# A nanobody against a putative lumazine-binding protein

The target was a putative lumazine-binding protein from Palleronia, possibly a single domain of it. Every structure and binding outcome described here was computed, not measured.

Target sequence: MGAEDAARATLEQFIDATARRDLSLMRSLFHADAAFSGRLGQREVVGSIYPFFDHLAQNEVYSTYAARIVALSAAPGCAGARLEQRELFGATWDTFLHLRDGPEGWQITAMLSCPRA

Starting nanobody: QVQLVESGGGSVQAGGSLRLSCVASGDTSRFFLMGWFRQAPGKEREGVAALRKRRGGTYYADSVKGRFTVSLDNAKNTVYLQMNSLKPEDTALYYCAATVWSIPGRLKASNYEYWGQGTQVTVSA

Predicted structure:
Amino acid sequence: MGAEDAARATLEQFIDATARRDLSLMRSLFHADAAFSGRLGQREVVGSIYPFFDHLAQNEVYSTYAARIVALSAAPGCAGARLEQRELFGATWDTFLHLRDGPEGWQITAMLSCPRA
Amino acid sequence: QVQLVESGGGSVQAGGSLRLSCVASGDTSRFFLMGWFRQAPGKEREGVAALRKRRGGTYYADSVKGRFTVSLDNAKNTVYLQMNSLKPEDTALYYCAATVWSIPGRLKASNYEYWGQGTQVTVSA
Repeated sequence: MGAEDAARATLEQFIDATARRDLSLMRSLFHADAAFSGRLGQREVVGSIYPFFDHLAQNEVYSTYAARIVALSAAPGCAGARLEQRELFGATWDTFLHLRDGPEGWQITAMLSCPRA
Repeated sequence: QVQLVESGGGSVQAGGSLRLSCVASGDTSRFFLMGWFRQAPGKEREGVAALRKRRGGTYYADSVKGRFTVSLDNAKNTVYLQMNSLKPEDTALYYCAATVWSIPGRLKASNYEYWGQGTQVTVSA
């Protein structure tokens, strides 16, 4: 499986984990030291990924949630992506992700969530 | 740039089988779902079957469960609909469709933005 295909598969699991609020799957998609920045509720966060996991655990994702991969750029062992996520936590988001291939397979190493006006 | 081209339609007697094919071309890497819809004269277009392009998972209308199978050949970029135990009520124009969205309503036509021109299936009593 080439880098673009592997990254796309990981992004589809991220979307699925979001839609189902599957916290176990979601945590497995991220490197343990992954970073997060962006909006969580009323807070602006720059730090680890764990506040995002907490936010997903504490907030509903409704059956109207929809997402697509707007752009994906892959290199050997690395990728960057932009997703559009609609009907999530009361907003529409541009979500940027960095991914890398590692010993546990492809994982997300950074997430940036930007609400759309 | 994206094209979906159906083939394999035709006439068959009730109880018979047909296999429809849909060849996808162009920038198809962004597709999340591909599926089959049908429209009989005087009726609204309805979802028949759909699949996730990469993760597996198939979805069927209740009226075709157990009789129809949707499948994908990634190497040929082709989605198939195997239709068995055909009934006269399966008579319709069958369309191939695709969406770039991971979205609820996997058999809802309004969620799909790429469409083929259709292939006719006629099932006689």

Residues are numbered sequentially along each chain, without an antibody numbering scheme. The site on the target had two faces. One was a helix carrying the acidic D5, E12 and D16 alongside the basic R8. The other was a patch of strands, where the small A66 and A67 lay near R68, E84 and R86, with a loop at S63 to Y65 next to it. The nanobody's CDR1 and CDR2 faced the helix, and its CDR3 reached the strands and loop.

## The target's helix and loop

The first variant, R54Y in CDR2, was predicted to impair binding. The binder's R54 had lain against the target's R8 and E12, forming a salt bridge with E12 despite the like charge of R8. Tyrosine could not supply that ion pair, which may have mattered, but the variant could not be placed reliably on the target.

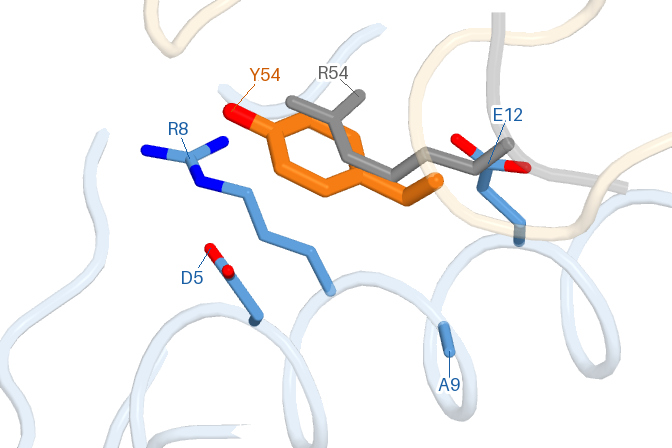
R54Y near the target's D5, R8, A9 and E12, with the old side chain in gray, the new one in orange and target residues in blue. Here and below, any dashes link polar atoms that lie close in one sampled model; some don't hold up in repeat predictions, and the text doesn't count them.

F32L, in CDR1, was also predicted to impair binding. The phenylalanine had rested on the target's E12, I15 and I69. No dependable complex emerged with leucine, whose smaller, branched side chain perhaps covered this partly nonpolar surface less well.

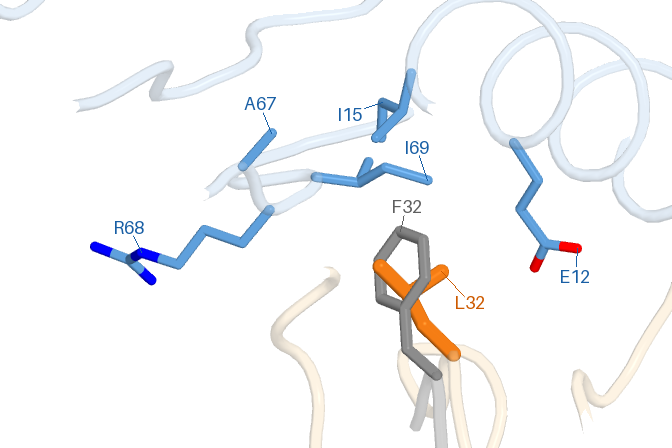
F32L beside the target's E12, I15, A67, R68 and I69.

With P104K in CDR3, predicted binding improved. Proline had touched the target's T64, whereas lysine lay against S63. A flexible, polar residue may have suited this polar loop, though the small shift in contact did not establish a cause. This variant became the running best.

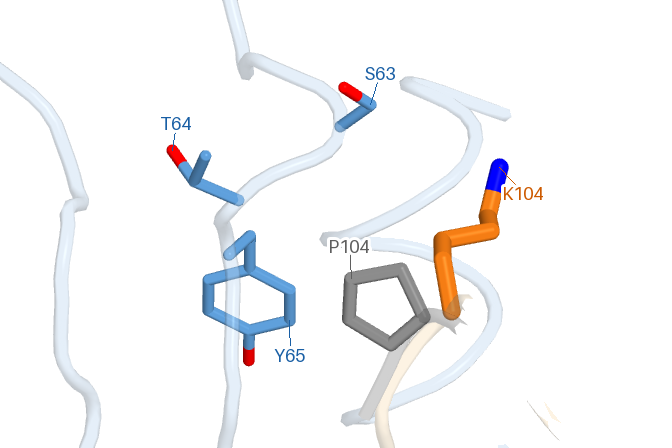
P104K next to the target's S63, T64 and Y65.

R54K, made on that new background, was predicted to impair binding severely. Lysine kept the positive charge, yet the arginine's contacts with the target's R8 and E12 gave way to an uncertain pose. Charge alone was evidently insufficient. Arginine's flat guanidinium group can both stack against another arginine and donate hydrogen bonds to a carboxylate, a combination lysine lacks.

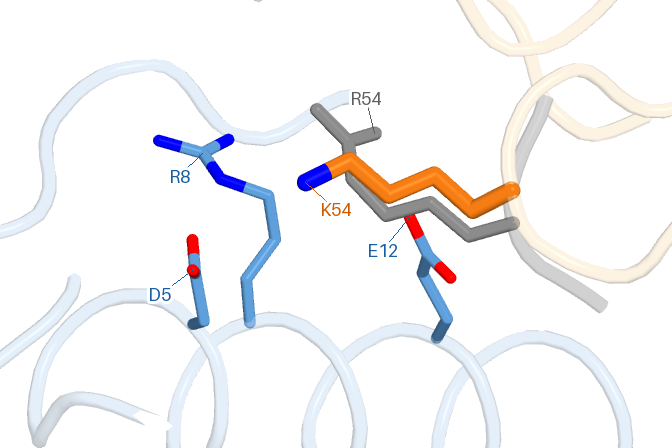
R54K among the target's D5, R8 and E12.

R54Q likewise brought a large impairment in predicted binding, again without a trustworthy pose. Glutamine can donate hydrogen bonds, but it is shorter and neutral, and probably could not replace the arginine's hold on the target's E12. The binder kept R54.

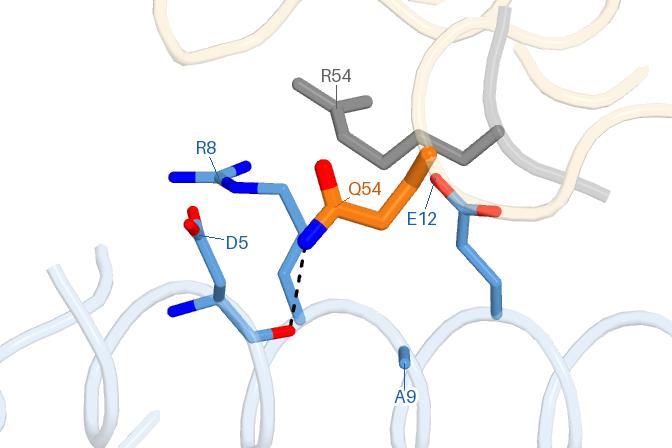
R54Q with the target's D5, R8, A9 and E12.

## CDR3 on the strands, CDR2 on the helix

W101M, in CDR3, was predicted to impair binding greatly. The tryptophan had spread across the target's A66, A67, R68, E84 and R86. Small alanines leave room for a broad ring, and long charged side chains can line its edges and faces. Methionine offered no such flat surface, a plausible reason why its complex could not be modelled with confidence.

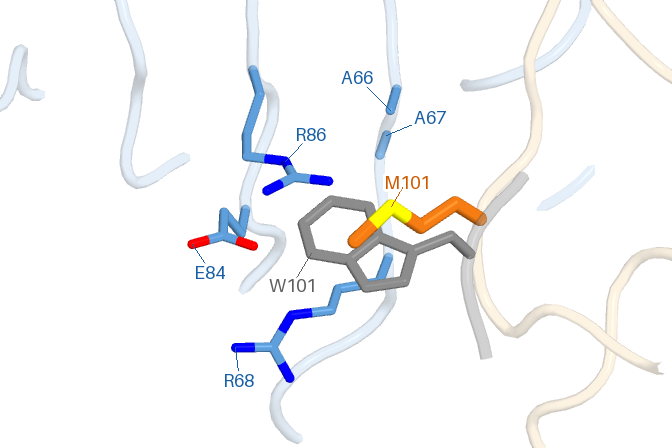
W101M over the target's A66, A67, R68, E84 and R86.

For W101Y, too, predicted binding was heavily impaired. Tyrosine retained an aromatic ring and a hydrogen-bond donor, but it found no convincing placement on the strands that tryptophan had covered. The size and shape of the indole seemed to matter.

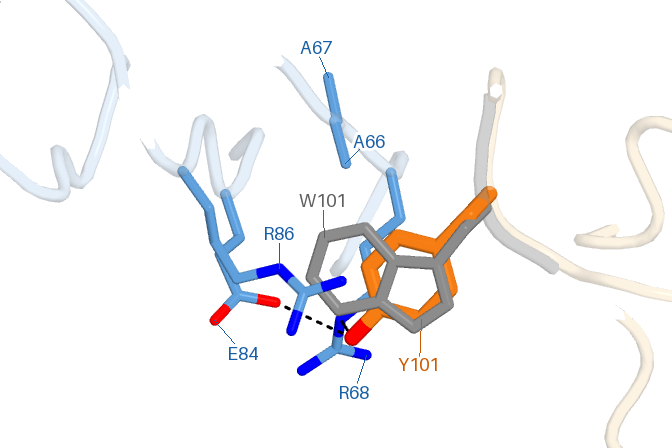
W101Y against the target's A66, A67, R68, E84 and R86.

R55L, in CDR2, was predicted to improve binding. The arginine had touched the target's E12, Q13 and D16 and formed a salt bridge with D16, but it also sat near the like-charged R20. Leucine gave up the bridge while still resting on E12 and D16. Relief from repulsion, together with nonpolar contact along the helix, may have outweighed the lost ion pair. L55 joined K104 in the running best.

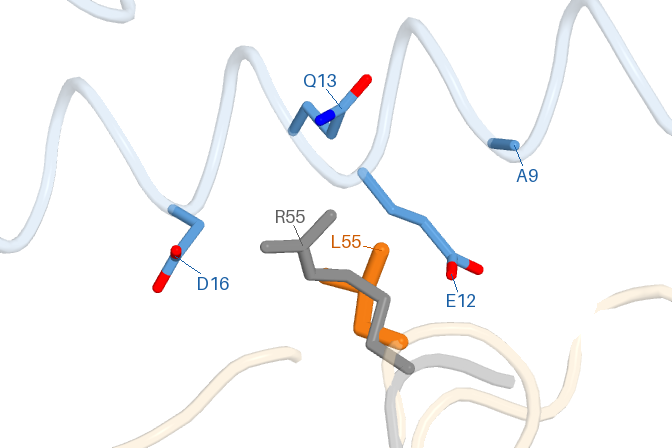
R55L alongside the target's A9, E12, Q13 and D16.

W101F was predicted to impair binding sharply. The tryptophan's contacts from the target's A66 to R86 could not be compared with new ones, because the pose was unresolved. Taken with methionine and tyrosine, phenylalanine suggested that neither hydrophobicity nor a single aromatic ring was enough here.

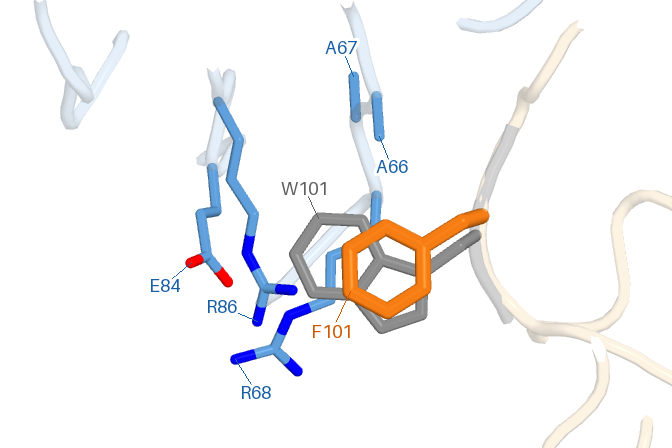
W101F facing the target's A66, A67, R68, E84 and R86.

The paired CDR3 edits V100T/I103S were predicted to improve binding. The binder's V100 had leaned on the target's R68, whereas threonine only grazed A67 and R68. Serine at 103 kept the isoleucine's contact with A66. Over in CDR2, new salt bridges appeared between the binder's R52 and the target's E12, and between R54 and D5. The more polar CDR3 may have let the nanobody settle differently against the helix, but neither edit could be credited alone. Both were carried forward.

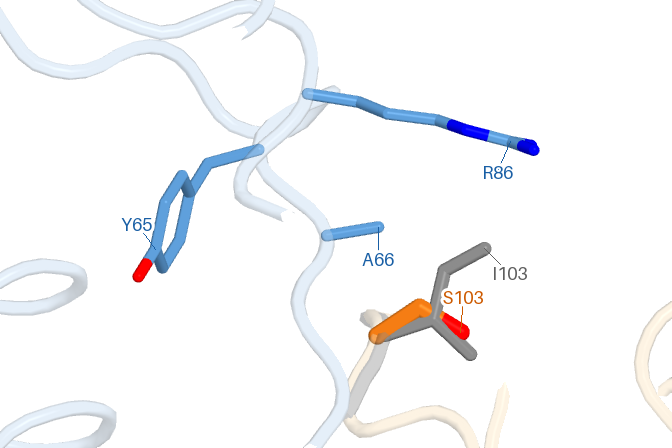
I103S near the target's Y65, A66 and R86.

## The helix's acidic residues and CDR1

R54Y, repeated on this running best, left predicted binding essentially unchanged. The arginine's salt bridges with the target's D5 and E12 disappeared, and tyrosine lay against D5 and R8. Elsewhere, the binder's S29 gained a hydrogen bond to R8, and S102 gained one to the backbone of A67.

The same edit had been costly in the first variant. Now that the binder's R52 also paired with E12, the bridge from position 54 may have been more dispensable, and a flat ring could preserve the contact with R8. With no net gain, R54 stayed.

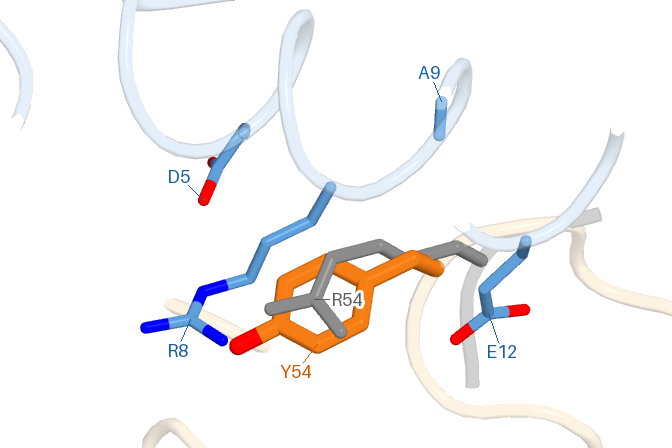
R54Y on the later background, with the target's D5, R8, A9 and E12.

Predicted binding was impaired by R52K/G57T, both in CDR2. The binder's R52 had bridged the target's E12 and D16, while lysine reached only D16. Position 57 made no consistent contact as either glycine or threonine. The lost bridge was a likely cause, although replacing glycine could also have strained the loop. Neither edit was kept.

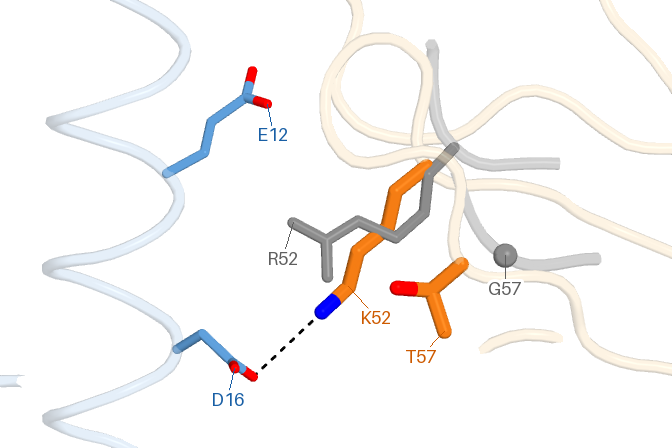
R52K/G57T with the target's E12 and D16.

T28V, in CDR1, made no appreciable difference to predicted binding. Neither threonine nor the similarly sized valine engaged the target steadily, so exchanging a hydroxyl for a methyl group presumably had little to act on. The running best retained T28.

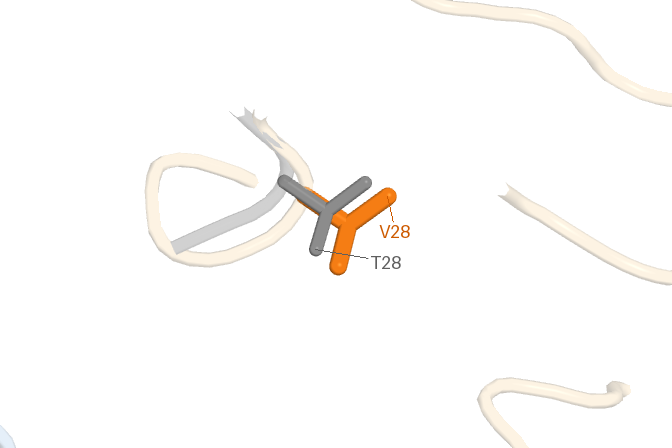
T28V, with no target residue close enough to be drawn.

The nearby edit R30S was predicted to improve binding. The binder's R30 had stood close to the target's R68, placing positive charge against positive charge. Serine merely brushed R8, so the gain probably came from removing repulsion rather than from a new contact. S30 entered the running best.

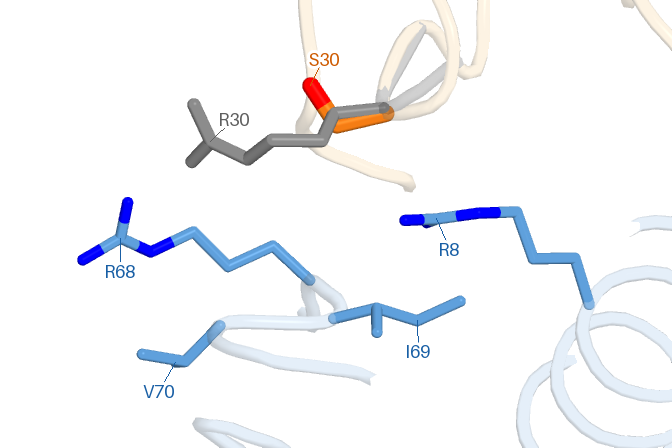
R30S near the target's R8, R68, I69 and V70.

Combining R52K/R54Y was predicted to impair binding substantially. Lysine at 52 held the target's D16 but lost E12. Tyrosine at 54 lay along D5, R8, A9 and E12, without the arginine's bridges to D5 and E12. The binder's L55 gained a backbone hydrogen bond to E12, which apparently did not compensate. Since R54Y had been tolerated while R52 was present, the result suggested that E12 needed a salt bridge from at least one of these arginines.

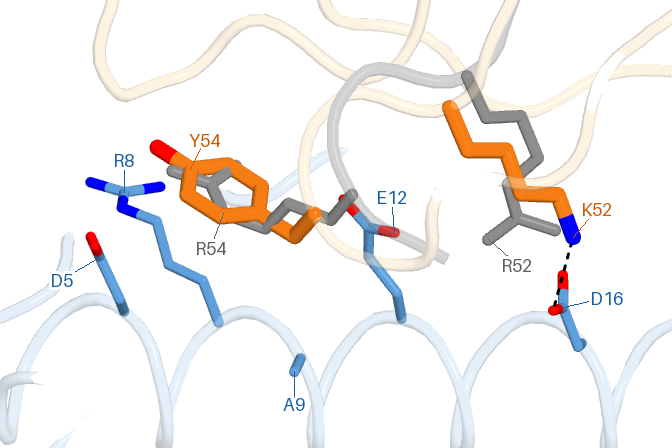
R52K/R54Y beside the target's D5, R8, A9, E12 and D16.

## The whole interface

The best design overall carried R30S/R55L/V100T/I103S/P104K. It was predicted to bind far better than the starting nanobody, with moderate confidence in the modelled interface.

Final nanobody: QVQLVESGGGSVQAGGSLRLSCVASGDTSSFFLMGWFRQAPGKEREGVAALRKRLGGTYYADSVKGRFTVSLDNAKNTVYLQMNSLKPEDTALYYCAATTWSSKGRLKASNYEYWGQGTQVTVSA

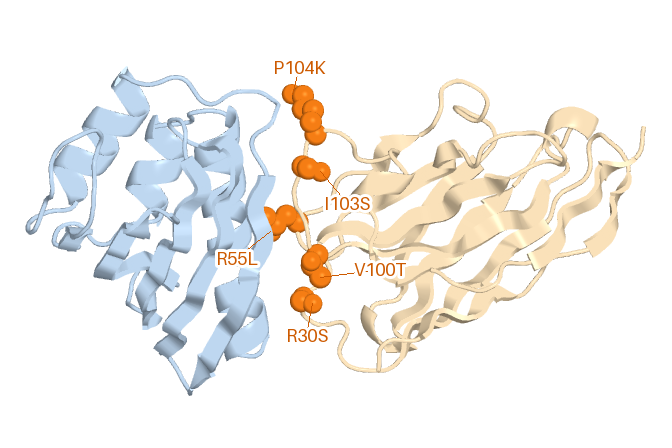
The final complex, with the target in pale blue, the binder in pale orange and side chains that differ from the start as orange spheres.

On the target's helix, the predictions favored arginines at binder positions 52 and 54, with R52 bridging E12 and D16, and R54 bridging D5 and E12. Around them, they favored phenylalanine at 32 against E12 and leucine at 55 along A9, E12 and Q13. The binder's S29 hydrogen-bonded to R8.

On the strands, the predictions favored tryptophan at 101, flanked by the backbone hydrogen bond from S102 to the target's A67. The rest of CDR3 did better with polar residues: threonine at 100 and serine at 103 as a pair, and lysine at 104.

The predictions argued against shrinking W101 or F32, putting lysine or glutamine at 54, and leaving the target's E12 without an arginine partner. They also disfavored arginine at 30 and 55, near the target's R68 and R20. Positive charge appeared most useful where it paired with the helix's acidic residues.